# Redesigning a nanobody against a Paracoccaceae DUF3305 protein

A negatively charged glutamate stands among mostly nonpolar neighbours in a helical stretch of the target, a DUF3305 domain-containing protein from Paracoccaceae. The binder facing it is a nanobody. Every structure and outcome here is a model's prediction, and nothing has been measured.

Target sequence: MSAHPPIPVAVIARSWPPATKWGARVLQPALLMMPAPPLPPRSLMSRSESGVETWFMGVHQLQLHPGDAANLRANLAMSPPSLWVSLSHAEDPEKAELHLVTADPFEGEAMATDPGLRVERLPMPEVLIAHIAEFAALFPEEERFLKKRRSGIEAEDPSLSAPRILPGGHRPGQRRTEAEVAKLTPAGLPRSQRVQR

Starting nanobody: DVQLVESGGGVVQPGGSLRLSCVASGYTISNDSMGWYRQAPGKEREKVAHIFNSGEIRYADSAKGRFTISRDESKNTVYLQMNSLRPEDTAAYYCRAINVRGALLYWGQGTLVTVSS

Here is the predicted structure of the unmutated complex.
């Protein structure tokens, strides 16, 4: 119904020195950030002593559509809820660019079959888990058969049945950093199950 | 420094009413998604009522017709008016705010509601 503004999601990628002098340096999505750093796309952020490079690939404007609510609920039932991030031309750091970030697991898995894309499934930032759970709740399923096929939804009422990162009582520091969110394997979602509260 | 502080809980008889308040400090709630949640002893936390960042409102089935969520931007406050209270409404009530574009997610400390005769 109402248009929901796109959500900016920053993508950080890493590359490693090639194992042989003939090998290519391939960029791989590694981390999601919210909010985005104030950098141009395809900025080298650091290089470690071992030659590992960390790149800011850019910001994707994640758009949620009401018609995708069931697919979003399926994502929220995963352990952990995830975003699929793809880069085009990942084998050439001069040409590599952010292609798509999606919360739809069916779209994400379809991208993973495209040999022109480097696709990684990364843990969804906590604030997005909560927001997507709220968004999906605006558009409830209309058929009981579909609900049965997604039985985990009921057990893991998205991020709500078990507070993920924000269990009640922890007032200070409630907002997690991107790194902490990236390693979050809750629970929280739906069936993420392990995080109880 | 961002805080959400709930108030208005207490003890009330069945059929009574309470109004909960959630006052935000350290930011402005005008475009935030705001919700009320509750957790009864021995149970999982559950959503009760919600104002989405679009302004749309949803209620849990257990709250429909009895509870009303509202927002007063001039006071930076979200309310939950609870009418026709029942013993099963007894719980700790929590406020949650999300501003996804600002990457902000906060919970309040909770306020206790007890409905008993």
């Amino acid at each position: 119904m109402s248009a929901h503004p796109p959500i900016p999601v920053a993508v950080i990628a890493r590359s490693w020195p090639p194992a042989t002098k003939w090998g290519a340096r391939v960029l791989q999505p590694a981390l999601l950030m919210m909010p985005a750093p104030p950098l141009p796309p395809r900025s080298l952020m650091s290089r470690s002593e071992s030659g590992v490079e960390t790149w800011f690939m850019g910001v994707h404007q994640l758009q949620l559509h009401p018609g995708d609510a069931a697919n979003l609920r399926a994502n929220l039932a995963m352990s952990p809820p995830s975003l699929w991030v793809s880069l085009s031309h990942a084998e050439d750091p001069e040409k590599a660019e952010l292609h798509l970030v999606t919360a739809d697991p069916f779209e994400g898995e379809a991208m993973a079959t495209d040999p022109g894309l480097r696709v990684e499934r990364l843990p969804m930032p906590e604030v997005l888990i909560a927001h997507i759970a709220e968004f999906a709740a605006l558009f409830p399923e209309e058929e009981r058969f579909l609900k049965k096929r997604r039985s985990g939804i009921e057990a893991e009422d998205p991020s709500l049945s078990a507070p993920r990162i924000l269990p009640g009582g922890h007032r200070p520091g409630q907002r997690r950093t991107e790194a902490e969110v990236a390693k979050l394997t809750p629970a929280g979602l739906p069936r993420s199950q392990r995080v109880q509260r | 420094d961002v805080q959400l502080v709930e108030s208005g809980g207490g003890v009330v008889q069945p059929g009574g009413s309470l109004r909960l308040s959630c006052v935000a400090s350290g930011y402005t709630i005008s475009n935030d998604s705001m919700g009320w949640y509750r957790q009864a002893p021995g149970k999982e936390r559950e959503k009760v009522a919600h104002i989405f960042n679009s302004g749309e409102i949803r209620y849990a089935d257990s709250a429909k017709g009895r509870f009303t969520i509202s927002r007063d931007e001039s006071k930076n406050t979200v309310y939950l008016q609870m009418n026709s209270l029942r013993p099963e409404d007894t719980a700790a009530y929590y406020c949650r705010a999300i501003n996804v574009r600002g990457a902000l997610l906060y919970w309040g400390q909770g306020t206790l509601v007890t409905v008993s005769s």

Numbering is sequential along each chain and follows no antibody scheme. That glutamate is the target's E134, which at the start forms a salt bridge with the binder's R96 and hydrogen bonds with its S33 and H50. Nearby, the binder's CDR2 loop covers target L138, while CDR3 reaches from the helical residues V127, A130 and H131 to I7 and M34.

Each candidate is made from the running best and compared with it. Changes are always in the binder.

## 1. L105E and Y106M

What do two changes at the end of CDR3 do? L105 rests against the target's E126 and V127, while Y106 has no lasting contact.

Result: Computed binding goes down sharply, and the model cannot place the binder reliably. A glutamate beside target E126 may be repelled, but the two changes are not tested separately.

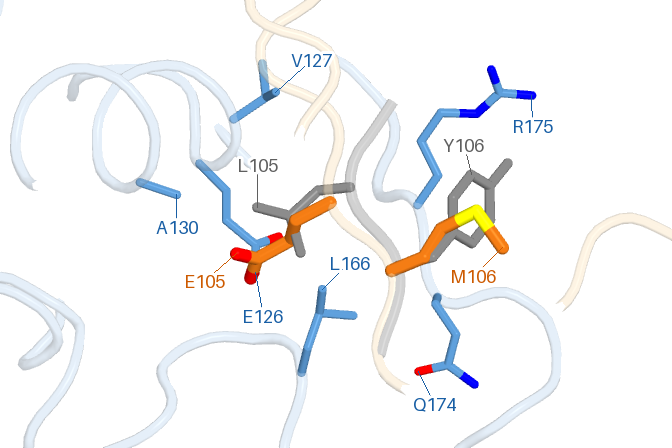
L105E and Y106M overlaid on the earlier pose near target E126 and V127, with old side chains gray, new ones orange and target residues blue. Dashes in these pictures mark polar contacts in a single prediction; the discussion ignores those that don't recur across predictions.

## 2. I98M

How does methionine compare with isoleucine in CDR3? I98 touches target A130.

Result: Predicted binding is about level, and the change is not kept. The pose shifts, M98 reaches target V127, A130, H131 and E134, and binder R101 meets target P5. A flexible nonpolar chain seems acceptable here, though the extra contacts bring no clear gain.

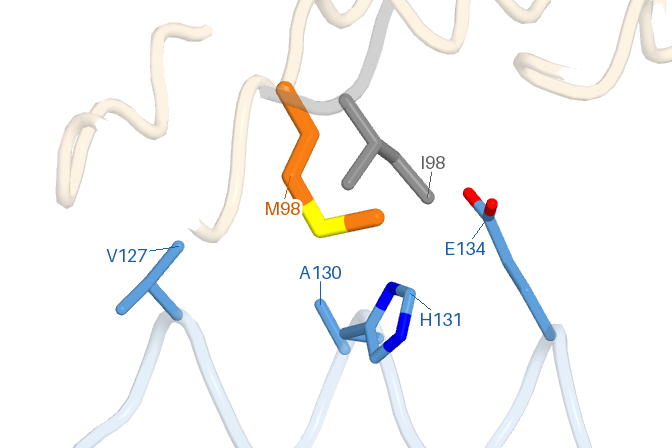
I98M with target V127, A130, H131 and E134.

## 3. R96G and V100Y

What if CDR3 loses one side chain and enlarges another? R96 pairs with target E134, and V100 lies against target I7 and H131.

Result: The candidate scores far below the running best, with no dependable pose. Glycine cannot form the salt bridge and tyrosine may crowd its neighbours, so either could be responsible.

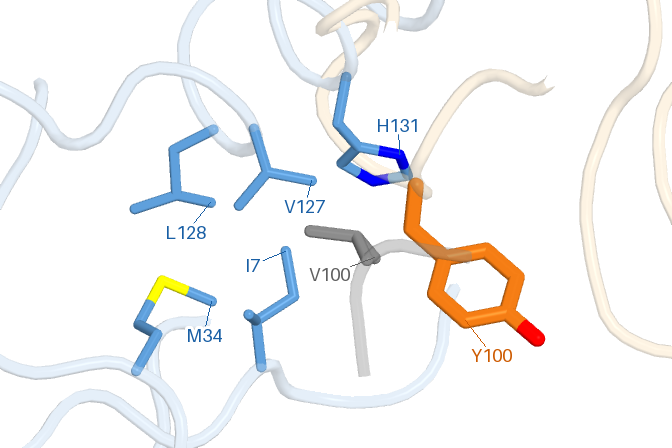
V100Y overlaid on the earlier pose among target I7, V127, L128 and H131.

## 4. L105F

What does an aromatic ring do at position 105? The leucine contacts target E126 and V127.

Result: Predicted binding is much weaker, and the binder's placement becomes uncertain. Phenylalanine is also nonpolar, which suggests that size and shape matter here too.

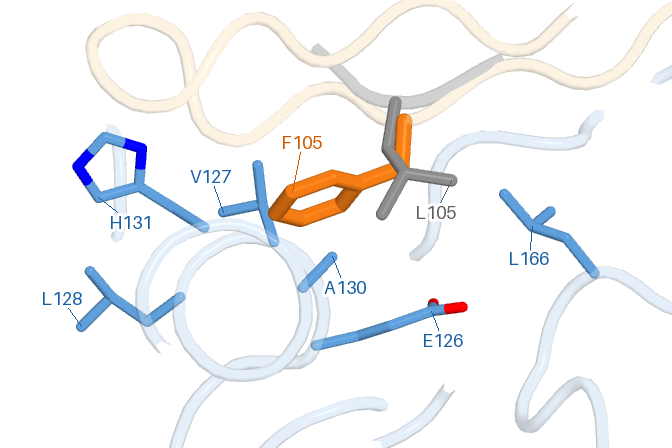
L105F overlaid on the earlier pose beside target E126, V127 and A130.

## 5. H50N and E56G

How do two smaller residues fare in CDR2? H50 lies against target E134 and hydrogen bonds to it, and E56 touches target L138.

Result: Computed binding goes up greatly, and this candidate becomes the running best. The pose shifts. N50 touches E134 without the hydrogen bond, and G56 only grazes L138.

In the binder's framework, Y37 now hydrogen bonds to E134 and K47 settles against it, while D32 in CDR1 meets target H131. Binder S33 loses its bond to E134, and L105 leaves target E126. Smaller side chains may let the framework approach, and removing an acid may suit nonpolar L138, but neither change can be credited alone.

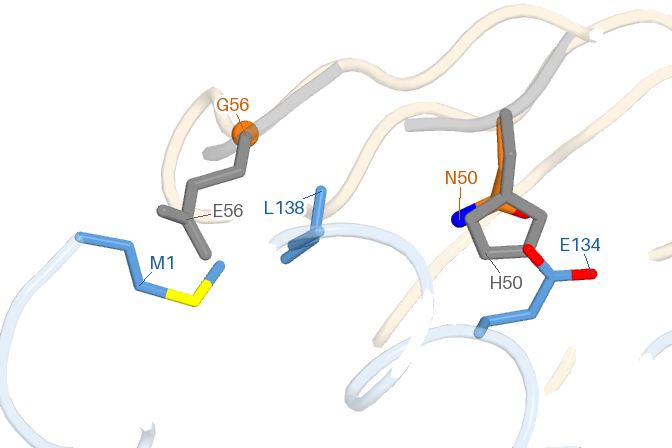
H50N and E56G near target E134 and L138, with the old binder overlaid on the new pose.

## 6. V100L

What does one more carbon do at position 100? In CDR3, V100 now sits among target I7, L128 and H131.

Result: This candidate is predicted to bind far worse, and no reliable pose emerges. Together with the tyrosine candidate, this suggests a snug space with little room beyond valine.

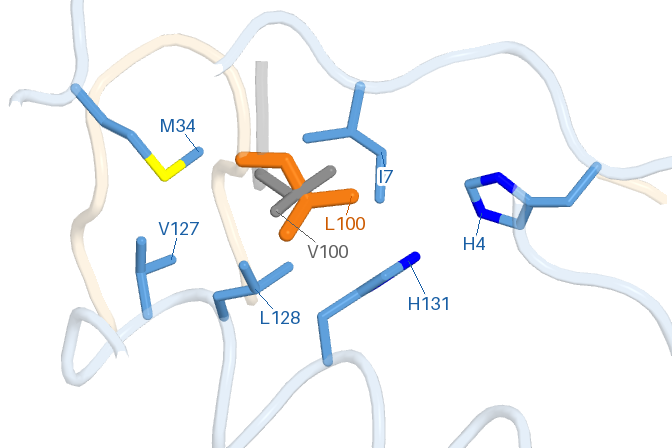
V100L overlaid on the earlier pose among target I7, L128 and H131.

## 7. I98R

How does a positive charge fare at position 98? I98 now contacts target A130 and H131.

Result: The arginine candidate underperforms badly in silico and has no well-defined pose. Since methionine is tolerated in the earlier design, charge against this helical surface is a likelier problem than length alone.

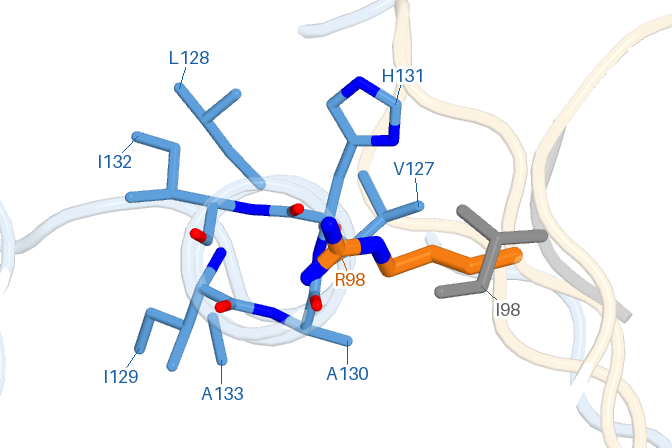
I98R overlaid on the earlier pose beside target A130 and H131.

## 8. A103K

What happens when a small CDR3 residue becomes lysine? A103 touches target M34.

Result: Computed binding goes down steeply, leaving the binder's position in doubt. A long, charged chain probably fits poorly where a methyl group meets a nonpolar methionine.

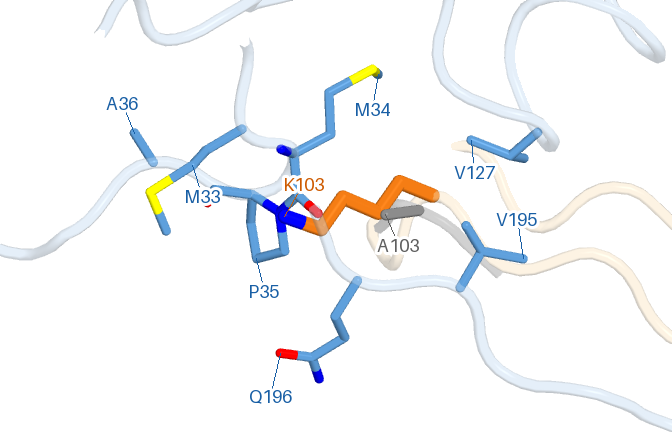
A103K overlaid on the earlier pose near target M34 and P35.

## 9. A103N and L105H

What do two uncharged polar residues do in CDR3? A103 contacts target M34, and L105 contacts target V127.

Result: Predicted binding is far weaker, again without a trustworthy pose. Both changes put polar groups against nonpolar partners, a plausible cost, though their shares are unknown.

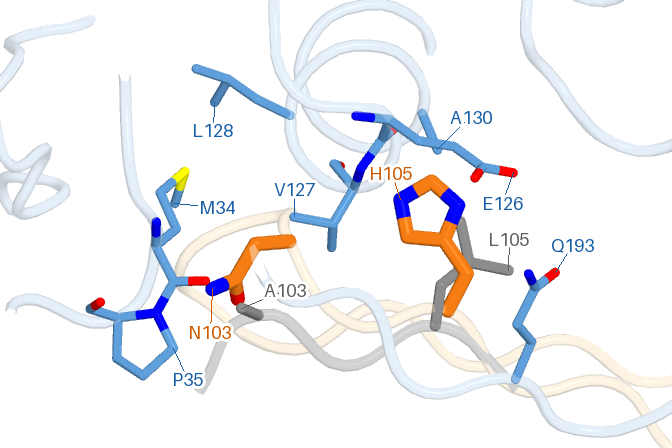
A103N and L105H overlaid on the earlier pose near target M34 and V127.

## 10. R58Y

How does tyrosine compare with arginine in CDR2? R58 hydrogen bonds to the backbone of target A137 and lies against A137, L138 and P140.

Result: It scores well below the running best, by a large margin. Y58 touches only A137. Binder S33 and N50 gain hydrogen bonds to target E134, but K47 loses its contact and the salt bridge it makes there. The rigid ring may disturb the framework's approach.

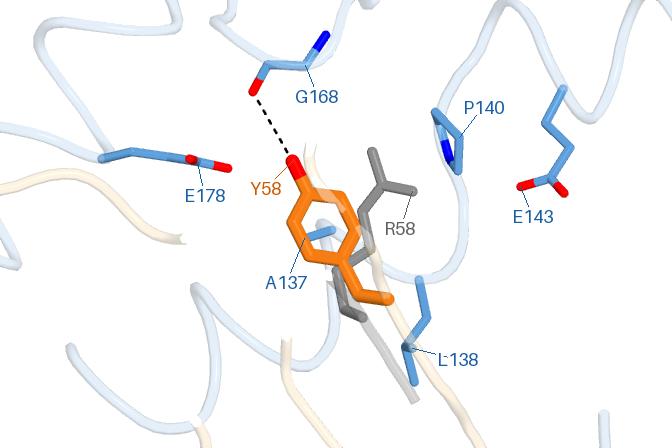
R58Y with target A137, L138 and P140.

## 11. R58A

What about alanine at the same position? It replaces the arginine that reaches target A137, L138 and P140.

Result: The candidate is predicted to bind better and becomes the running best. The pose shifts, and A58 touches only A137. Tyrosine gives up the same contacts, so the gain probably comes from alanine's small size letting the binder settle.

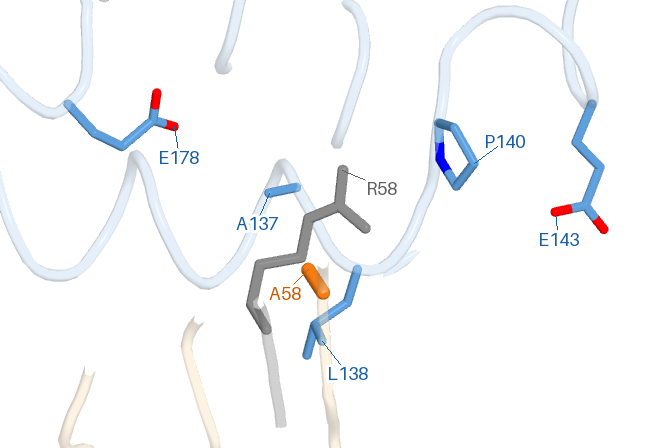
R58A with target A137, L138 and P140.

## 12. A58E and R101K

What follows from an acid in CDR2 and a different base in CDR3? A58 touches target A137, and R101 now rests against target P8.

Result: Computed binding goes down heavily, and the model finds no convincing pose. Glutamate adds bulk and charge where a small residue seems preferred, but this pair cannot show which change matters.

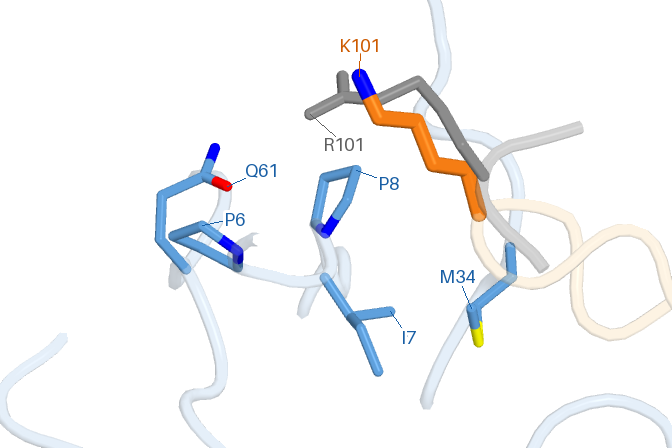
R101K overlaid on the earlier pose near target P6, I7 and P8.

## 13. D32E and L104V

What do two conservative changes do? D32 in CDR1 contacts target H131, and L104 in CDR3 only brushes target V127.

Result: The pair underperforms the running best by a wide margin in silico. E32 has no stable contact, while V104 still brushes V127. Binder S33 regains its bond to target E134, but K47 loses its contact and salt bridge there. As with R58Y, that loss may be the cost, though it cannot be traced to either change.

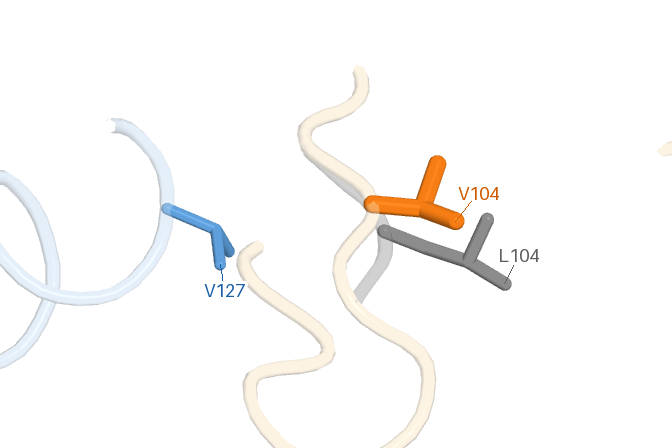
L104V beside target V127.

## 14. D32A

What if position 32 loses its acid group? The aspartate lies against target H131.

Result: Predicted binding is much weaker, and the pose is unresolved. With the glutamate candidate in mind, both aspartate's charge and its short reach may suit the histidine.

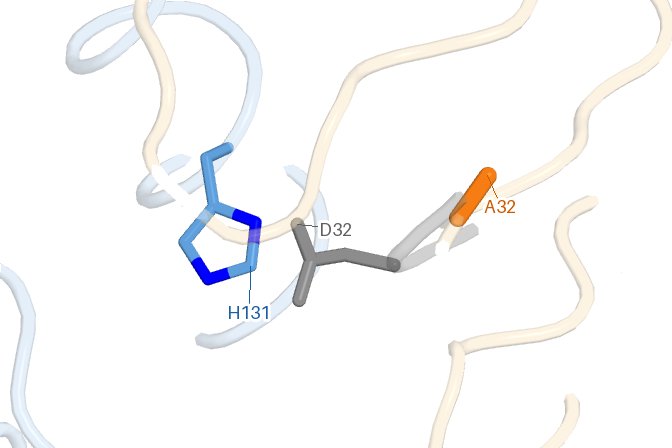
D32A overlaid on the earlier pose beside target H131.

## 15. I98D

How does a negative charge fare at position 98? I98 contacts target A130 and H131.

Result: This candidate scores far below the running best and cannot be placed with any certainty. Both charges fare poorly where methionine holds level, pointing to a need for a nonpolar side chain.

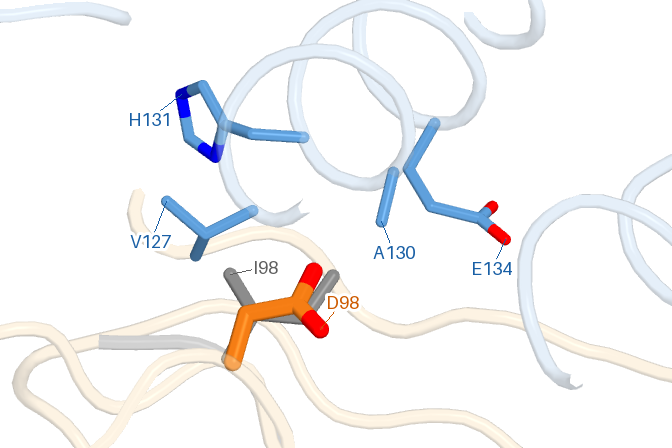
I98D overlaid on the earlier pose near target A130, H131 and E134.

## 16. R101K

What does lysine at position 101 do on its own? R101 rests against target P8.

Result: The binder is predicted to bind far worse, with no settled pose. This change alone could therefore account for the outcome of candidate 12, leaving the effect of A58E unknown. Charge is preserved, so arginine's longer reach or flat tip may be what suits the proline.

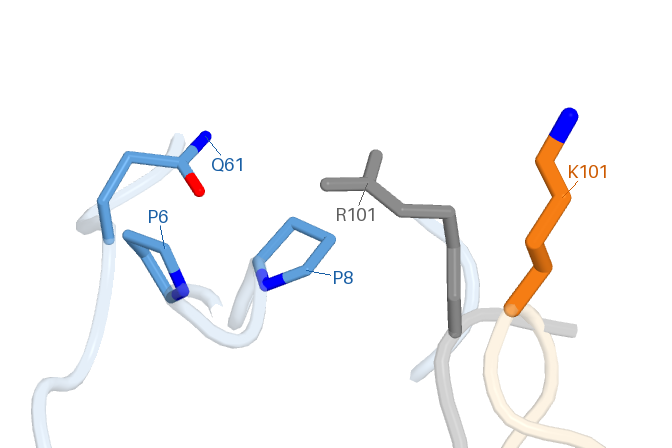
R101K overlaid on the earlier pose near target P6 and P8.

## 17. I57L

What does swapping isomers do in CDR2? I57 makes only glancing contact with target L138.

Result: Computed binding goes down a long way. L57 skims L138 just as lightly, so the contacts offer no explanation.

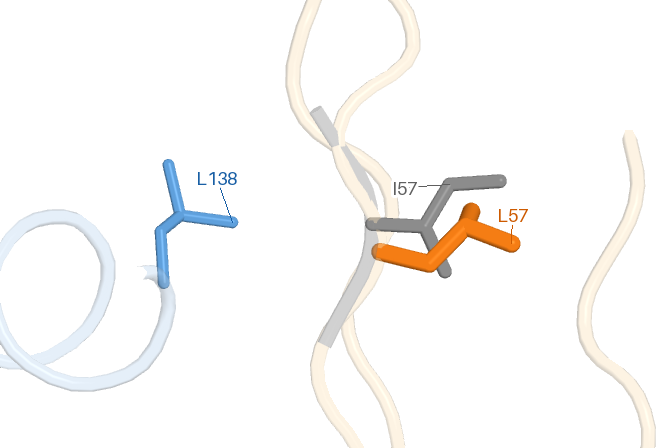
I57L beside target L138.

## The overall best

Candidate 11 is the overall best, carrying H50N, E56G and R58A. Its predicted binding is far stronger than the starting nanobody's, and its interface is modelled with confidence.

Final nanobody: DVQLVESGGGVVQPGGSLRLSCVASGYTISNDSMGWYRQAPGKEREKVANIFNSGGIAYADSAKGRFTISRDESKNTVYLQMNSLRPEDTAAYYCRAINVRGALLYWGQGTLVTVSS

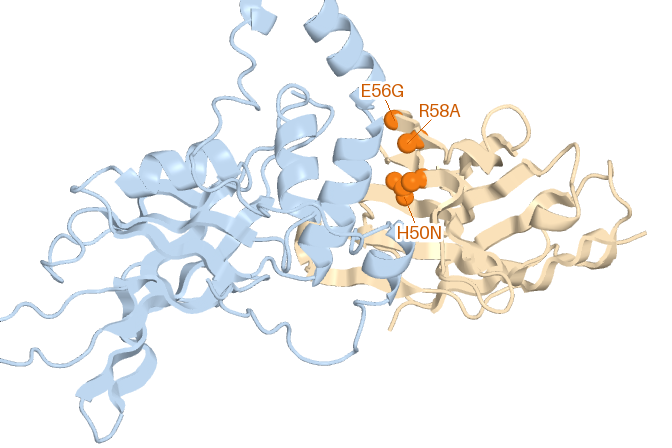
The final complex, with the target pale blue, the binder pale orange and side chains that differ from the start as orange spheres.

## What this target wants

The predictions favor a binder that surrounds target E134, with salt bridges from K47 and R96, a hydrogen bond from Y37 and contact from N50. Binder F52 covers target E134, F135 and L138, though no candidate varies it. Nearby, the favored CDR2 residues are smaller ones: N50 and G56 as a pair, and alanine at 58.

In CDR3, the predictions favor closely fitted nonpolar side chains: isoleucine or methionine at 98 against target A130 and H131, valine at 100 among I7, V127, L128 and H131, alanine at 103 against M34, and leucine at 105 against V127. They also favor keeping the binder's D32 by target H131 and its R101 by target P8.

They disfavor charge at 98 or 103, extra bulk at 100 or 105, tyrosine at 58, and changes that pull K47 away from E134. Even conservative changes such as V100L, R101K and I57L carry large predicted costs.